The target was a DUF192 domain-containing protein from the Parcubacteria group, a family named for a domain of unknown function; the sequence shown may be one domain of a longer protein.

Target sequence: MGKTAIQVEIVKDAKAVQKGLSGRASLDPKGGMLFVFQESAIYRFWMPNMHFPIDIIWIDAEKKIIGISADVSNEFDPSNPRFYSSPLPARYVLEVNAGFAEKNGISVGDEVRFNNIE

The site was built mostly from loops, with Q18 contributed by a helix. It combined aromatic and proline surface (F37, Y43, F45, W46, F76, P78, P81, F83, P89) with a few charges, notably K15, E39 and R44. The binder was an antibody Fv, its heavy and light variable domains called HC and LC here and each numbered sequentially from its first residue. All structures and outcomes below were computed, and no assay was run.

Starting binder: VH: QVQLVQSGGGVVQPGRSLKLSCLASGYTFTDHDMNWVKQRPGRGLEWIGRINLKVDFVHYNQDFKDRFTISRDKSKNTLYLQMNSLRPEDTAVYYCARDVNQALEDWGQGTLVTVSS VL: DIQMTQSPSTLSASVGDRVTITCKASENIDYALSWYQQKPGKAPKLLIYGASVLNTGVPSRFSGSGSGTDFTLTISSLQPDDFATYYCGQDYLASLTFGQGTKVEVK

The first design carried three mutations: R to M at position 50 and F to W at position 57 in HC, and Y to D at position 92 in LC. HC R50 had lain against the target's R44, a like charge; HC F57 had covered the target's A41, I42 and P89; LC Y92 had rested on the target's Q18. The design was predicted to bind far worse than the start, which remained the running best. The new side chains were not placed reliably enough to read their contacts, so the cause stayed open.

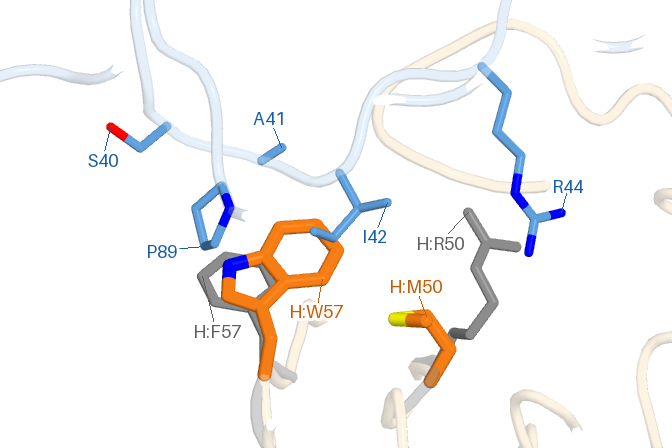
Close-up of HC F57W and R50M laid onto the earlier design's pose, with the old side chains gray, the new ones orange and target residues S40, A41, I42, R44 and P89 blue. Each close-up shows one of several predicted models, with close polar atoms joined by dashes; a bond that most other predictions lack is treated as absent in the text.

The second design combined Q to L at position 102 in HC with E to Y at position 27 and S to K at position 95 in LC. HC Q102 had touched the target's R44, W46 and F83, LC E27 had met K15, and LC S95 had made no lasting contact. Predicted binding was improved, and all three mutations entered the running best. HC L102 kept its predecessor's contacts, LC Y27 reached the target's A14, K15 and Q18, and LC K95 formed a salt bridge with the target's E39. Added contact area and a new charge pair probably helped, although the three effects could not be separated.

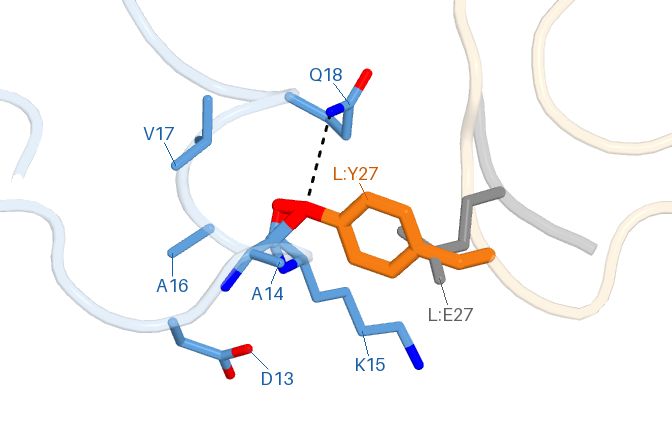
Close-up of LC E27Y with target residues D13, A14, K15, A16, V17 and Q18.

Next came a single mutation, N to E at position 28 in LC. N28 had touched the target's Q18 and hydrogen-bonded to it through its own backbone. The modelled interface improved, and E28 was carried forward. Both contacts were unchanged, so they did not explain the gain.

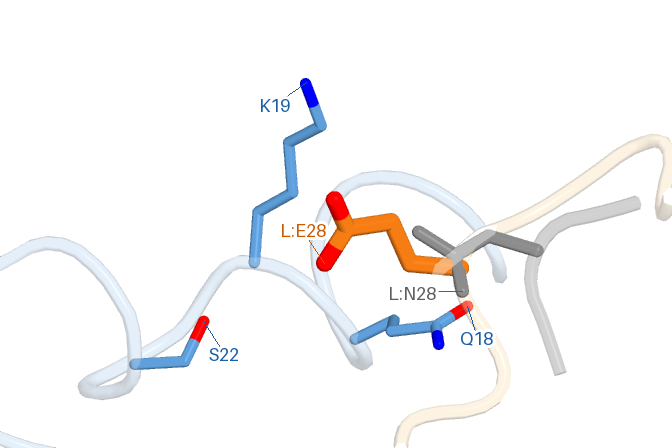
Close-up of LC N28E with target residues Q18, K19 and S22.

The fourth design paired F to A at position 57 and L to W at position 102 in HC with A to L at position 32 in LC. HC F57 had covered A41, I42 and P89 of the target, HC L102 had sat against R44, W46 and F83, and LC A32 had only grazed W46. This combination was expected to be a much weaker binder, and the running best stood. HC A57 lost A41, while HC W102 gave up W46 for F45, Y84 and S85; LC L32 touched W46 and F83. The likely reason was size: too little side chain at HC 57, too much at HC 102, or both.

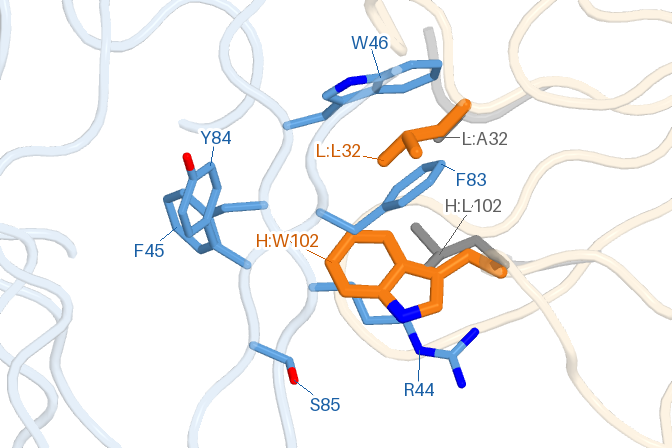
Close-up of HC L102W and LC A32L with target residues R44, F45, W46, F83, Y84 and S85.

The fifth design changed D to Y at position 99 in HC, and I to S at position 29 and A to V at position 94 in LC. HC D99 had formed a salt bridge with the target's R44, LC I29 had offered a backbone hydrogen bond to Q18, and LC A94 had touched Y43. The mutations were together predicted to be severely harmful, and none was kept. HC Y99 still hydrogen-bonded to R44 but carried no negative charge to balance it, a plausible cause. LC S29 hardly met Q18, while LC V94 added contact with A41.

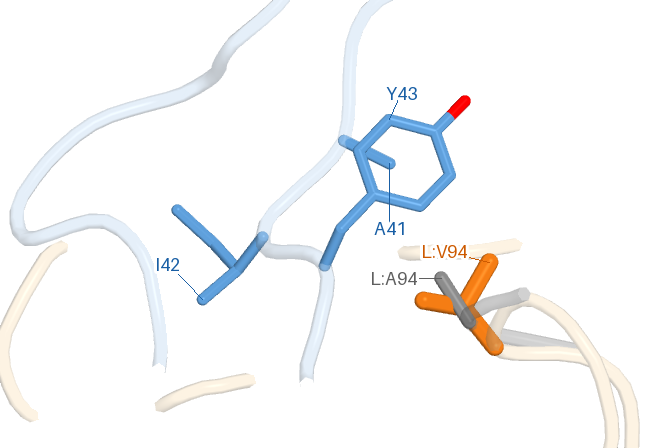
Close-up of LC A94V with target residues A41, I42 and Y43.

In the sixth design, R to I at position 50 and V to I at position 55 in HC joined Y to F at position 27 in LC. HC R50 had lain beside the target's R44, HC V55 against L88, and LC Y27, in the running best, against K15. Predicted binding was greatly reduced, leaving the running best in place. HC I50 nearly lost R44, HC I55 gained P89, and LC F27 slipped from K15 to a faint contact with Q18. HC H59, itself unmutated, also lost a hydrogen bond to the target's E39. These changes did not single out a culprit.

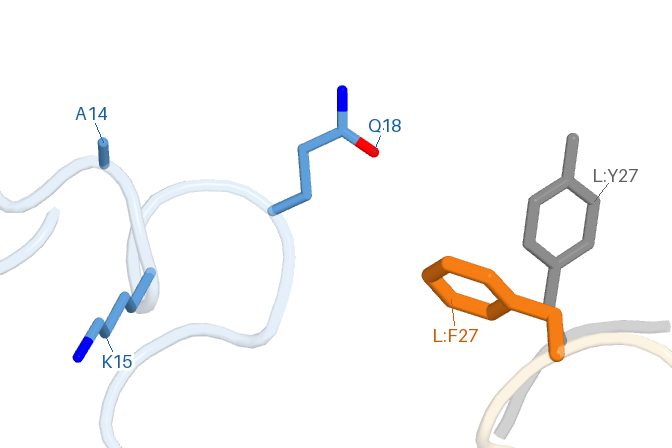
Close-up of LC Y27F with target residues A14, K15 and Q18.

A to V at position 51 in LC was then tried alone, at a residue without lasting target contact. It was predicted to be harmless but no improvement, so A51 stayed. V51 made no lasting contact either, which fits the flat result.

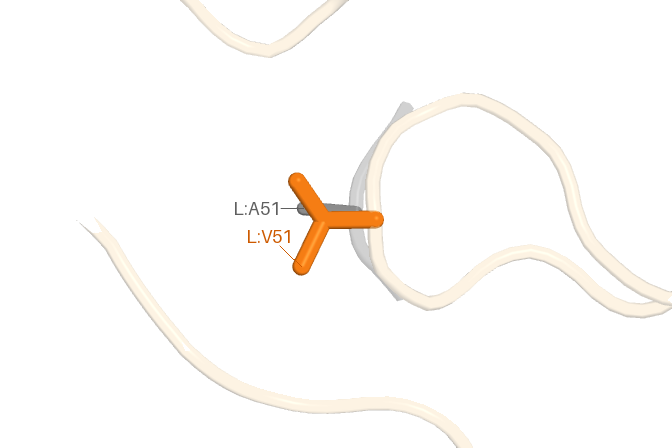
Close-up of LC A51V, with no target residue near enough to be drawn.

The eighth design altered only LC: Y to E at position 27, E to N at position 28 and K to S at position 95. Y27 had touched the target's K15, E28 had met Q18 with a backbone hydrogen bond, and K95 had held E39 in a salt bridge. The modelled interface deteriorated, and the mutations were dropped. E27 and N28 both hydrogen-bonded to Q18, but S95 left E39 unpaired. Loss of that charge pair may have outweighed the new polar contacts.

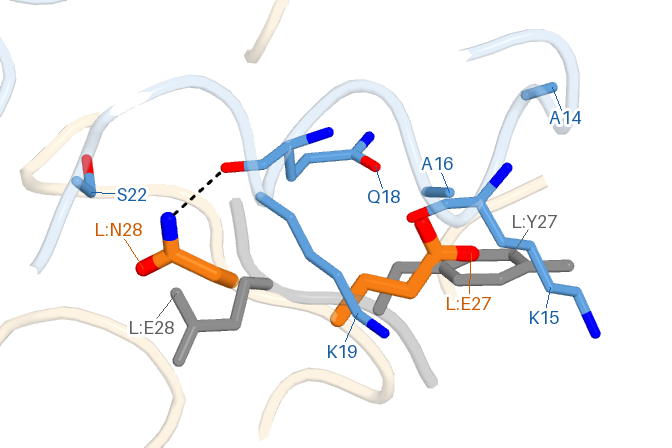
Close-up of LC Y27E and E28N with target residues A14, K15, A16, Q18, K19 and S22.

F to H at position 57 in HC was next combined with E to Y at position 28 and Y to L at position 31 in LC. HC F57 had covered A41, I42 and P89, LC E28 had met Q18, and LC Y31 had lain on the target's W46, P48 and F76. Predicted binding was essentially unchanged, and the running best was retained. HC H57 kept I42 and P89, LC Y28 kept Q18, and LC L31 kept W46 and F76. The surviving contacts may account for the tolerance.

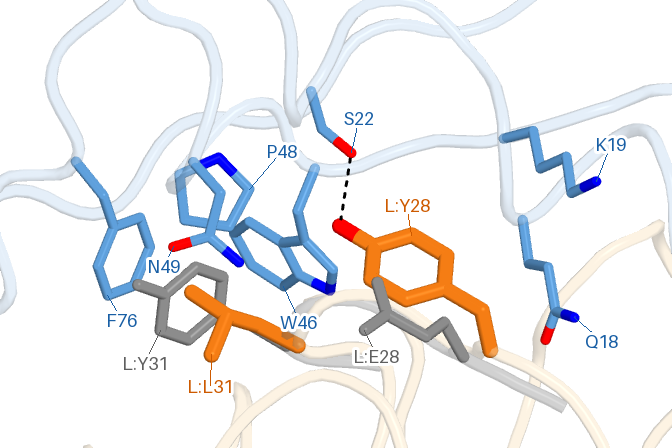
Close-up of LC Y31L and E28Y with target residues Q18, K19, S22, W46, P48, N49 and F76.

The tenth design placed D to F at position 30, Y to F at position 31 and A to G at position 32, all in LC. D30 had touched the target's P48, Y31 had covered W46, P48 and F76, and A32 had skimmed W46. As a set, the mutations left the predicted strength about level, and none was adopted. F30 moved to Q18, F31 held W46 and F76, and G32 still skimmed W46. Retained aromatic contact at position 31 probably kept the balance.

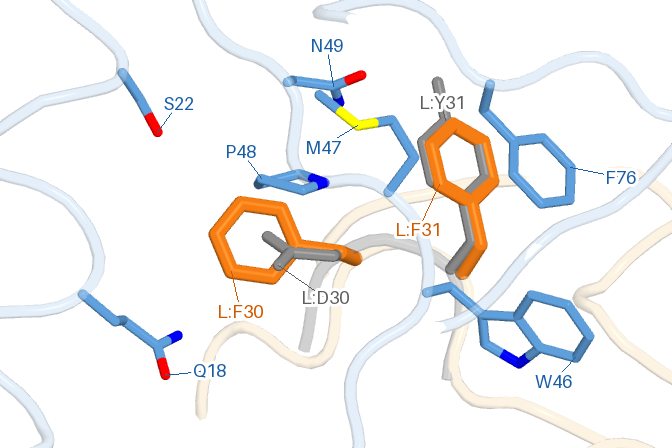
Close-up of LC Y31F and D30F with target residues Q18, S22, W46, M47, P48, N49 and F76.

The eleventh design joined D to P at position 33 in HC with S to R at position 52 and V to L at position 53 in LC. HC D33 had formed a salt bridge with the target's R44, LC S52 had slightly touched P78, and LC V53 had rested on P78 and P81. It was expected to be a stronger binder, so all three mutations were carried forward. HC P33 lost the salt bridge, but LC R52 and L53 both reached F76, and L53 kept the two prolines. Wider contact from the larger LC side chains probably helped, though no single mutation could be credited.

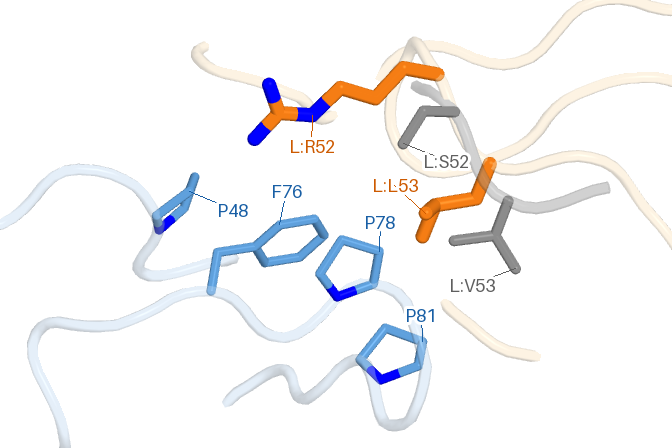
Close-up of LC V53L and S52R with target residues P48, F76, P78 and P81.

D to G at position 99 in HC was then tried with R to K at position 52 and D to S at position 91 in LC. HC D99 and LC D91 had each formed a salt bridge with the target's R44, and LC R52 had lain on F76. The design was predicted to bind far worse, and the running best did not change. HC G99 and LC K52 made no lasting contact, and LC S91 scarcely met R44. Removing both negative partners of R44 is the likeliest explanation.

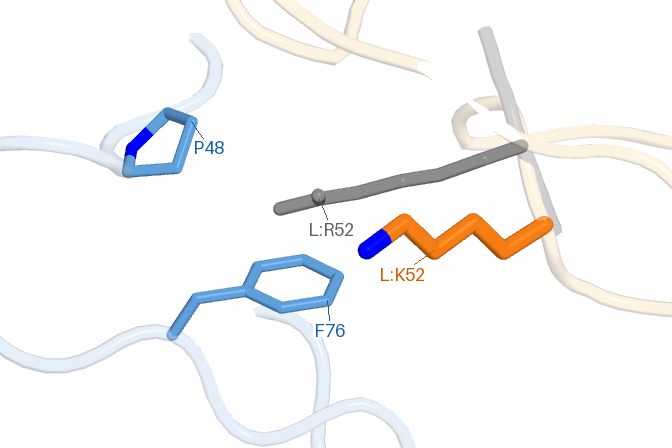
Close-up of LC R52K with target residues P48 and F76.

The thirteenth design brought together L to Y at position 102 in HC, Y to L at position 27 in LC and A to D at position 32 in LC. HC L102 had touched R44, W46 and F83, LC Y27 had covered K15, and LC A32 had grazed W46. A large loss of predicted binding followed, and the mutations were discarded. HC Y102 lost W46, and LC L27 lost K15. LC D32 gained a salt bridge with R44 while HC D99 lost its own, so the new acid may have displaced a better-placed one.

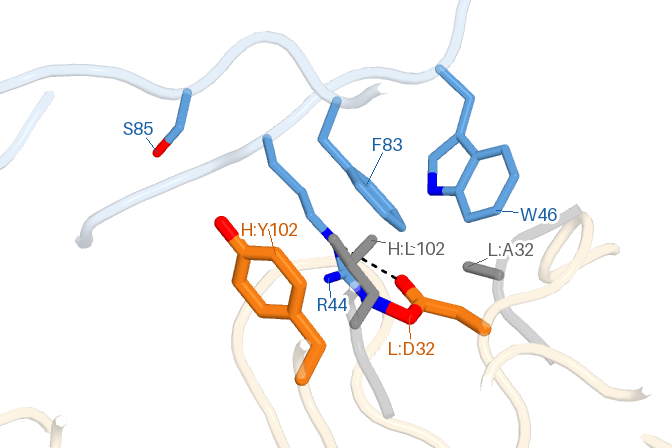
Close-up of HC L102Y and LC A32D with target residues R44, W46, F83 and S85.

Another design set D to E at position 99 in HC beside Y to E at position 27 and E to N at position 28 in LC. HC D99 had paired with the target's R44 and LC Y27 had touched K15, while LC E28 by now had no lasting contact. The combination was predicted to be harmful, though less drastically than some, and the running best held. HC E99 kept the salt bridge, and LC E27 and N28 hydrogen-bonded to Q18. The contacts therefore did not explain the decline.

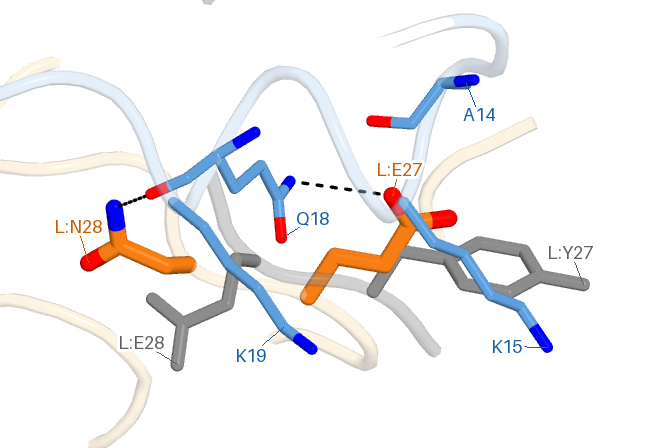
Close-up of LC Y27E and E28N with target residues A14, K15, Q18 and K19.

The overall best was thus the eleventh design, which held D33P and Q102L in HC and E27Y, N28E, S52R, V53L and S95K in LC. It was predicted to bind far better than the start, with moderate confidence in its modelled interface.

Final binder: VH: QVQLVQSGGGVVQPGRSLKLSCLASGYTFTDHPMNWVKQRPGRGLEWIGRINLKVDFVHYNQDFKDRFTISRDKSKNTLYLQMNSLRPEDTAVYYCARDVNLALEDWGQGTLVTVSS VL: DIQMTQSPSTLSASVGDRVTITCKASYEIDYALSWYQQKPGKAPKLLIYGARLLNTGVPSRFSGSGSGTDFTLTISSLQPDDFATYYCGQDYLAKLTFGQGTKVEVK

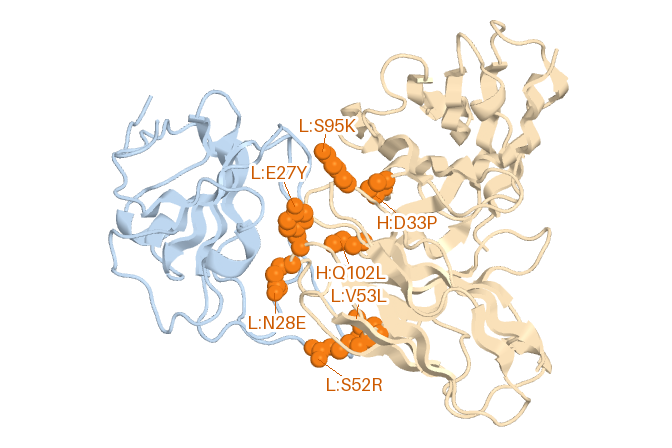
The whole final complex, with the target pale blue, the binder pale orange and the side chains that differ from the start as orange spheres.

Taken together, the predictions favored a binder that answers the target's R44 with negative charge, from HC D99 and LC D91. Designs without the acid at HC 99 fared far worse, and even glutamate there appeared in a weaker combination. HC D33, by contrast, proved dispensable in its group. Around this charge, the predictions favored a fitted greasy surface: leucine at HC 102, where tryptophan and tyrosine both appeared in much weaker designs, and phenylalanine at HC 57, where histidine was tolerated but alanine and tryptophan accompanied large losses. At LC 53, leucine suited the target's F76, P78 and P81, with arginine beside it at LC 52. Tyrosine at LC 27 suited K15; phenylalanine, leucine and glutamate there all came in weaker combinations. Lysine at LC 95 suited E39, and glutamate at LC 28 was the one gain seen in isolation. LC 31 accepted leucine or phenylalanine, and LC 32 seemed best kept small and uncharged. HC R50 was best left alone, although its like charge near R44 gives no clear reason why. Most of these lessons rest on mutations made together, so they are leanings rather than proofs.